The target is an HIT domain-containing protein from Betaproteobacteria.

Target sequence: MTCPICTADNEDILLQTPNLRVIAVHNEAAAPAFCRVIWNDHIAEMTDLSAAERAEIMEMVYKVETAMRQVFRPAKINLASLGNVVPHLHWHVIARFENDANFPAPIWAAPAREHGMTLPDNWTEQVKALLA

Starting minibinder sequence: GLKKDKDGLKVDASNLSPGMEITYTPKDFPDLKLSDKLIDSFKKQGFEVMELPSLDPNTKVVLAINDKTDVAVVLKFDKDGNFLKAILSKRKKQ

Every structure and outcome here is a computed prediction, and no binding has been measured.

## Round 1: Lys92

Binder Lys92, in a loop, just grazes target Asn10 and Glu11. What does changing lysine 92 to leucine do?

Predicted affinity is about the same, so the starting design stays. Leu92 has no lasting target contact, while binder Pro53 now rests against target Gln70. The lysine's light contacts seem dispensable here.

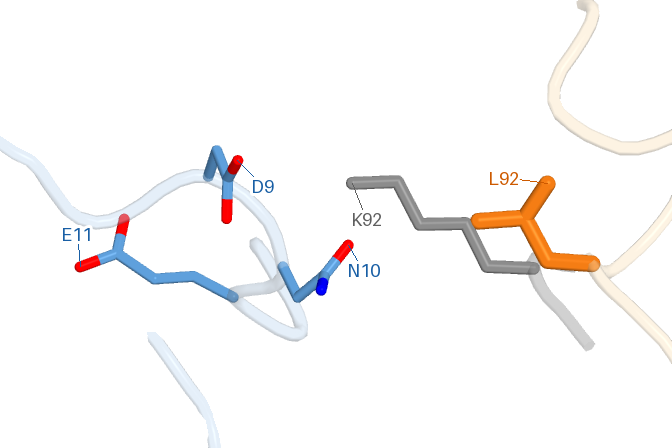
Lysine 92 (gray) to leucine (orange), with target Asp9, Asn10 and Glu11 in blue. Here and below, any dashes link polar atoms that lie close in one sampled model; the text counts only contacts that most of the models share.

## Round 2: Leu55

Binder Leu55 reaches from a loop to target Thr66, Ala67 and Leu130. How does leucine 55 to proline fare?

Computed binding goes down sharply, and the binder cannot be placed reliably. Proline probably lacks the reach to cover this helical patch and may distort the loop.

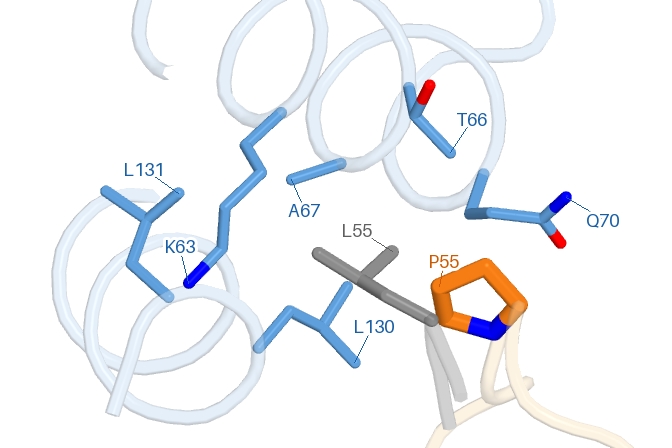
Leucine 55 to proline, with target residues including Thr66, Ala67 and Leu130.

## Round 3: Leu63

On binder strand 5, Leu63 lies against target Glu125, Gln126 and Ala129. What follows from leucine 63 to lysine?

The substitution is predicted to destabilize the complex greatly, leaving no trustworthy bound arrangement. Despite the nearby glutamate, burying a charge where leucine fits is likely costly.

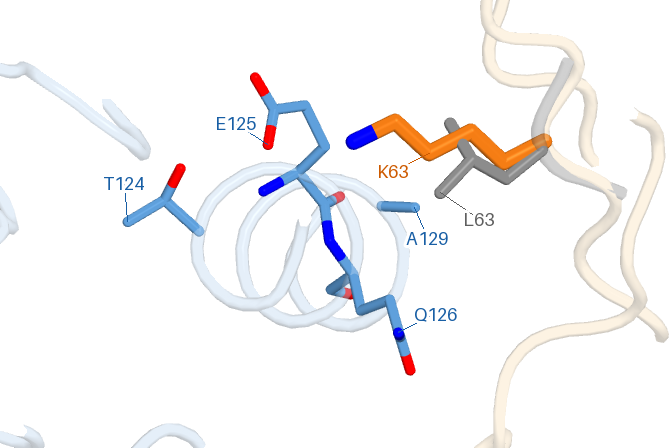
Leucine 63 to lysine, overlaid on the earlier design's pose, with target Glu125, Gln126 and Ala129.

## Round 4: Val61

Binder Val61, also on strand 5, touches target Ala129. What is the effect of valine 61 to phenylalanine?

Predicted binding is far weaker, and the binder's position becomes uncertain. Facing an alanine, the strand probably runs too close to the helix to admit a ring.

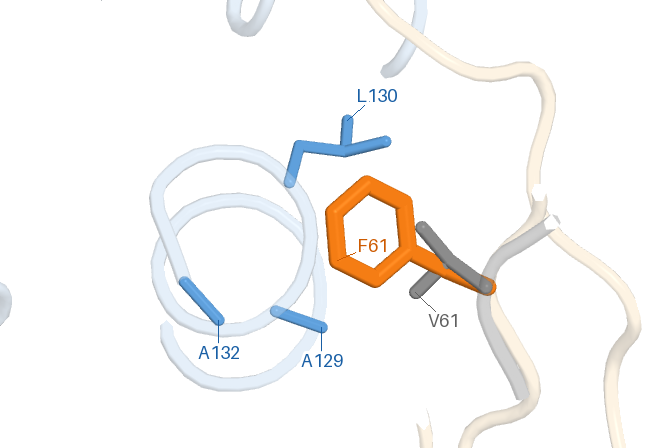
Valine 61 to phenylalanine, with target Ala129, Leu130 and Ala132.

## Round 5: Lys92

Binder Lys92 still brushes target Asn10 and Glu11. How does lysine 92 to arginine compare?

Computed binding is essentially unchanged, and lysine stays. Arg92 finds no steady partner, though binder Gln94 now meets target Asp12. The charged side chain may simply face solvent.

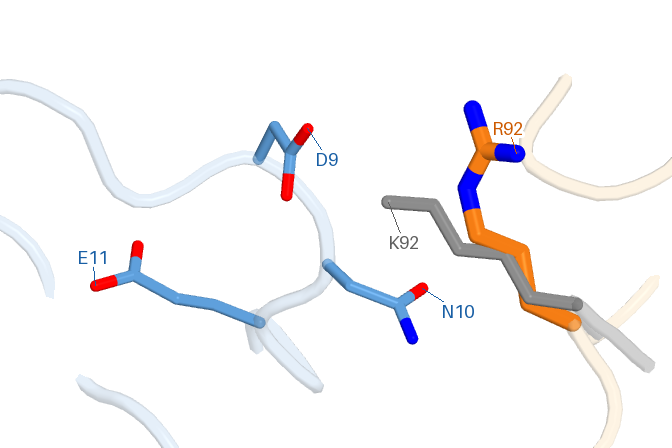
Lysine 92 to arginine, with target Asp9, Asn10 and Glu11.

## Round 6: Lys92

With the same faint contacts to target Asn10 and Glu11, what happens on changing binder lysine 92 to threonine?

Predicted affinity is far lower, with no dependable placement of the binder. The contacts do not explain this, since leucine and arginine lose them harmlessly.

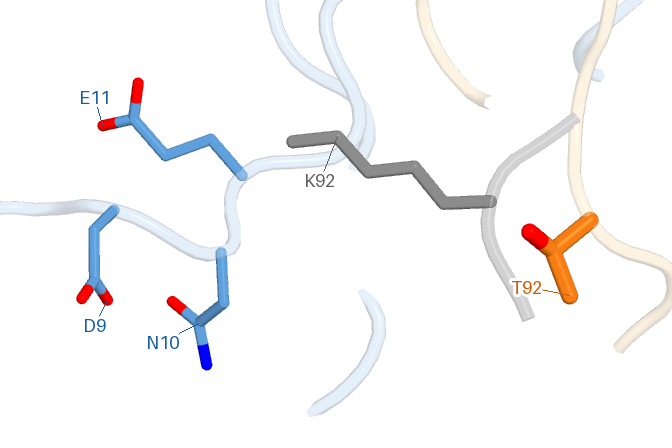
Lysine 92 to threonine, overlaid on the earlier design's pose, with target Asp9, Asn10 and Glu11.

## Round 7: Glu21

Binder Glu21, in a loop, forms a salt bridge with target Lys128. What does glutamate 21 to tyrosine do?

The variant is expected to be a weaker binder. Tyr21 makes no stable target contact, and losing the charge pair is the likely cost.

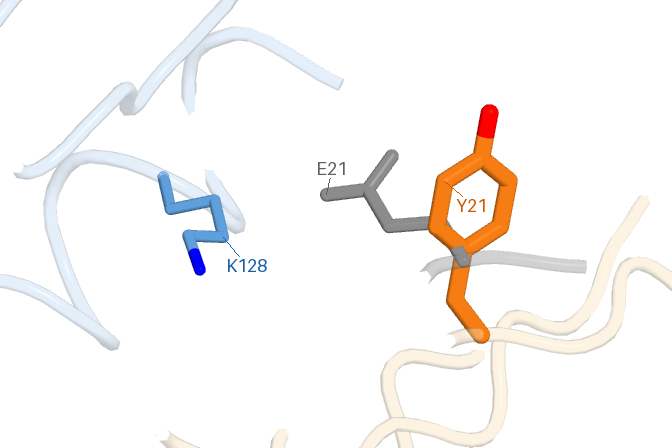
Glutamate 21 to tyrosine, with target Lys128.

## Round 8: Leu52

On binder strand 4, Leu52 sits against target Gln126 and Leu130. How does leucine 52 to serine fare?

Computed binding goes down steeply, and no convincing complex emerges. Small, polar serine presumably cannot replace the hydrophobic contact between the leucines.

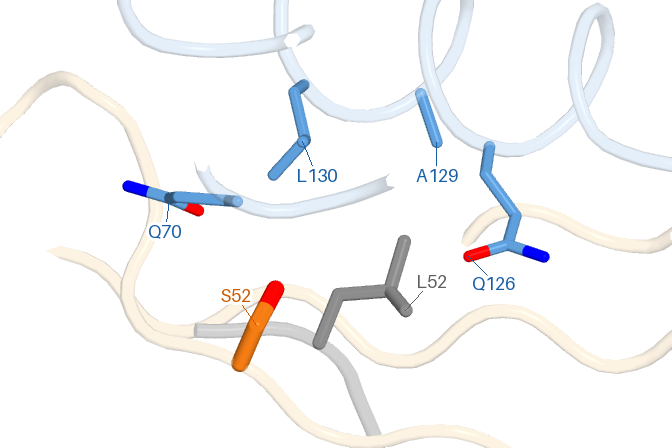
Leucine 52 to serine, with target Gln70, Gln126, Ala129 and Leu130.

## Round 9: Val61

In the starting design, still the best so far, Val61 contacts target Ala129. What follows from valine 61 to threonine?

Predicted affinity is higher, making this the best design so far. Thr61 keeps the contact, and binder Lys76 gains a hydrogen bond to the backbone of target Ala129. Threonine nearly matches valine in shape, and its hydroxyl may suit the polar backbone near the helix end.

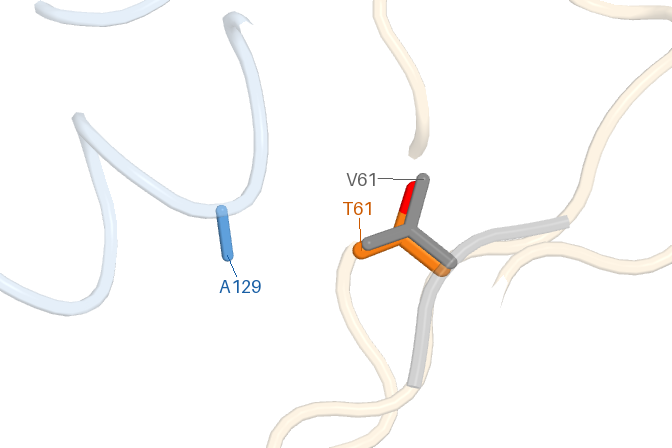
Valine 61 to threonine, with target Ala129.

## Round 10: Asn15

Binder Asn15 lies in a loop with no consistent target contact. What is the effect of asparagine 15 to lysine?

Predicted binding holds about level, and the substitution is not kept. Lys15 also lacks a partner, probably because it is too far from the target.

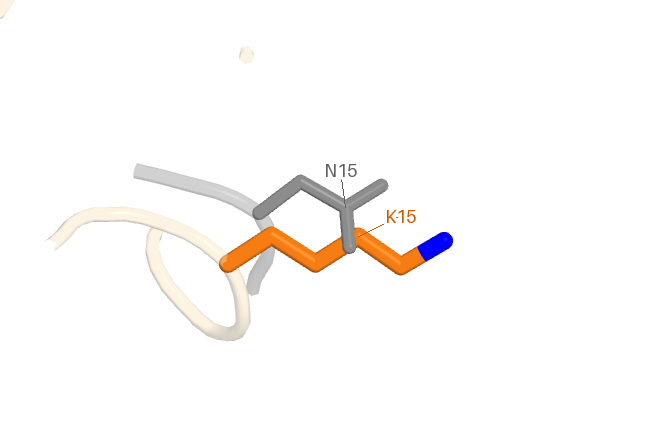
Asparagine 15 to lysine, with no target residue near enough to draw.

## Round 11: Ile65

Ile65, on binder strand 5, leans on target Asn122 and Glu125. How does isoleucine 65 to arginine compare?

A much weaker binder is expected, with no well-defined position on the target. Arginine could in principle pair with glutamate, but this spot seems to need compact, nonpolar packing.

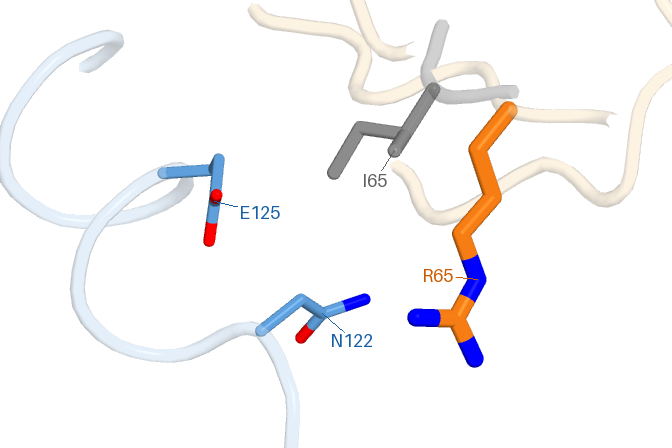
Isoleucine 65 to arginine, overlaid on the earlier design's pose, with target Asn122 and Glu125.

## Round 12: Leu55

Binder Leu55 now nestles among target Lys63, Thr66, Ala67 and Leu130. What does leucine 55 to tryptophan do?

Computed binding goes down. Trp55 retains only the contact with Thr66, suggesting that the ring cannot settle between the helices. Together with the proline result, this points to a site that suits leucine's shape.

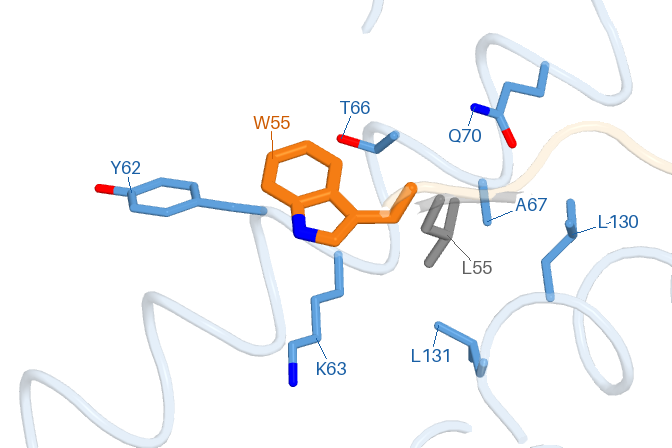
Leucine 55 to tryptophan, with target residues including Lys63, Thr66, Ala67 and Leu130.

## Round 13: Leu52

Binder Leu52 still presses against target Gln126 and Leu130. What happens with leucine 52 to valine?

Predicted affinity is much lower. Val52 only skims those residues. Valine and serine are both shorter than leucine, so reach appears to matter even when the side chain stays hydrophobic.

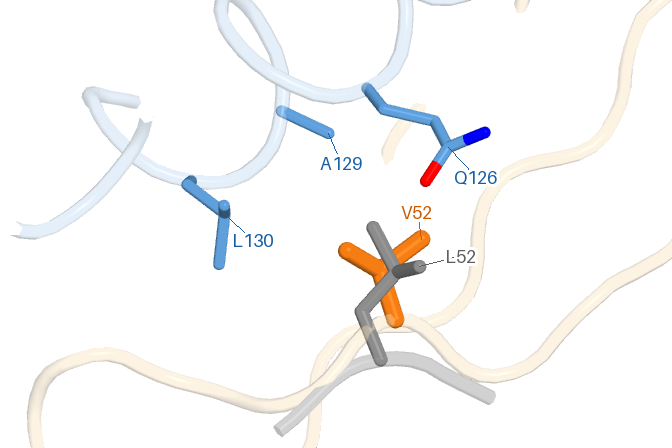
Leucine 52 to valine, with target Gln126, Ala129 and Leu130.

## Round 14: Glu21

Binder Glu21 pairs with the positive charge of target Lys128. How does glutamate 21 to aspartate fare?

The substitution is predicted to stabilize the complex and joins Thr61 in the best design so far. Asp21 keeps the salt bridge that tyrosine loses, and its shorter side chain may give up less freedom in forming it.

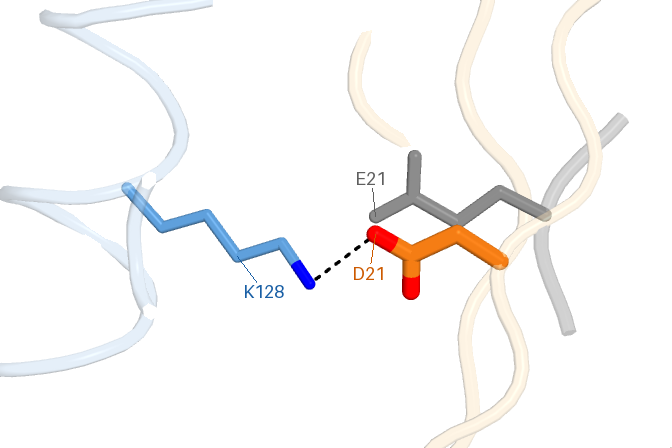
Glutamate 21 to aspartate, with target Lys128.

## Round 15: Thr61

Binder Thr61 rests on target Ala129. What follows from threonine 61 to glutamate?

Predicted binding is far weaker, with no reliable bound position, so threonine stays. Like phenylalanine, glutamate is probably too large here, and it may also bury a charge.

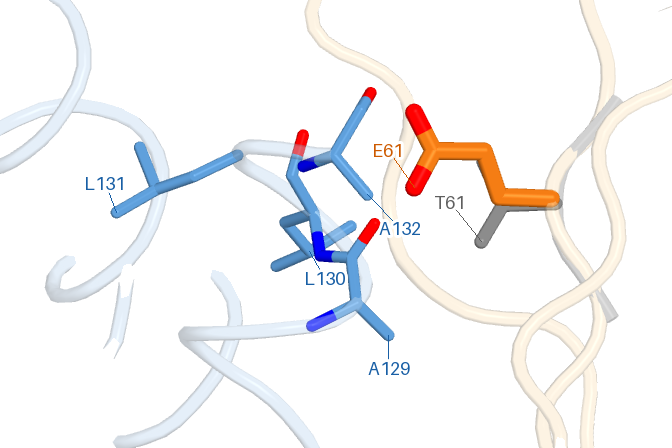
Threonine 61 to glutamate, overlaid on the earlier design's pose, with target Ala129 through Ala132.

## Round 16: Ser54

Binder Ser54, in a loop, lightly touches target Gln70 and Leu130. What is the effect of serine 54 to arginine?

Predicted affinity is lower, and serine stays. Arg54 makes a backbone hydrogen bond to target Gln70, which binder Pro53 now also touches, and binder Lys76 hydrogen-bonds to the backbone of target Leu130. However, binder Asp21 loses its salt bridge with target Lys128, which may outweigh these gains.

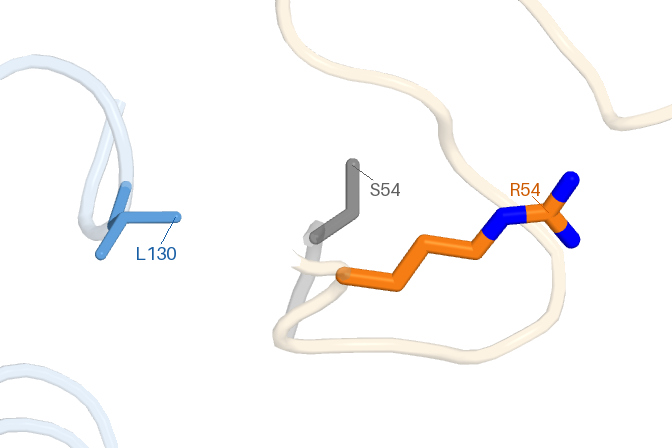
Serine 54 to arginine, with target Leu130.

## Round 17: Ser89

On binder strand 7, Ser89 scarcely reaches target Lys128. What does serine 89 to phenylalanine do?

Computed binding goes up, and the substitution is kept. Phe89 lies against target Glu125 and Lys128, probably covering the nonpolar stems of their side chains. Binder Pro53 also gains a backbone hydrogen bond to target Gln70, and binder Lys92 now touches and hydrogen-bonds to target Asn10.

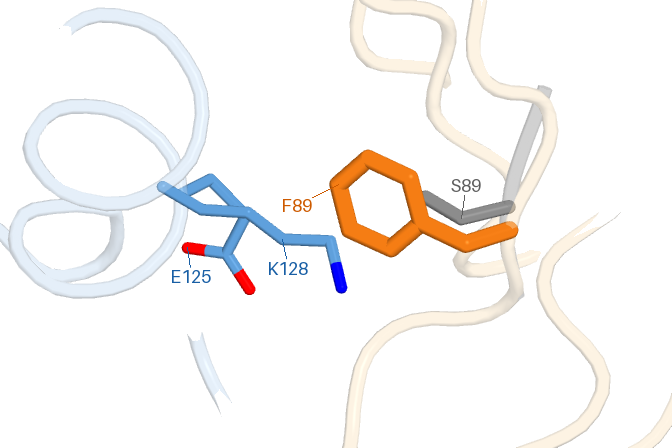
Serine 89 to phenylalanine, with target Glu125 and Lys128.

## What this target wants from a binder

The best design overall combines valine 61 to threonine, glutamate 21 to aspartate and serine 89 to phenylalanine. Its predicted binding is far stronger than the starting design's, and its interface is modelled with confidence.

Final sequence: GLKKDKDGLKVDASNLSPGMDITYTPKDFPDLKLSDKLIDSFKKQGFEVMELPSLDPNTKTVLAINDKTDVAVVLKFDKDGNFLKAILFKRKKQ

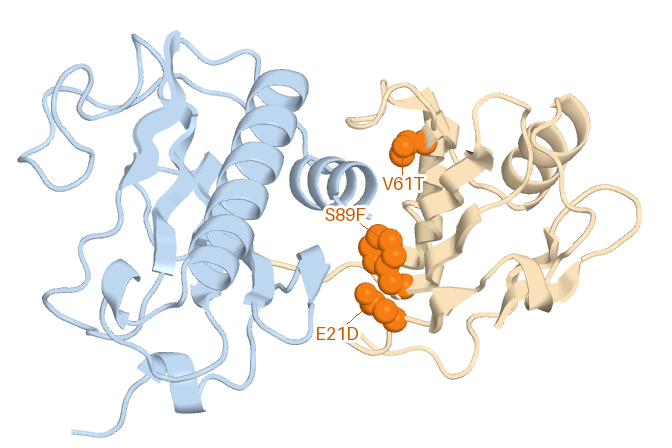
The final complex, with the target pale blue, the binder pale orange and the substituted side chains as orange spheres.

The predictions favor largely nonpolar binder strands laid against the target helix around Glu125 to Leu130. Binder Leu52, Leu63 and Ile65 carry this surface, with Leu55 bridging to target Thr66 and Ala67. Binder Met50, Val74, Lys76 and Arg91 also make contacts but are untested.

Binder position 61 does best with a small, branched side chain, threonine ahead of valine. Position 21 favors an acid facing target Lys128, aspartate ahead of glutamate, and position 89 benefits from an aromatic ring.

The predictions argue against charged side chains at binder positions 61, 63 and 65, bulky rings at 55 and 61, shorter side chains at 52, proline at 55 and threonine at 92. They also disfavor arginine at 54, where new contacts come with the loss of the salt bridge.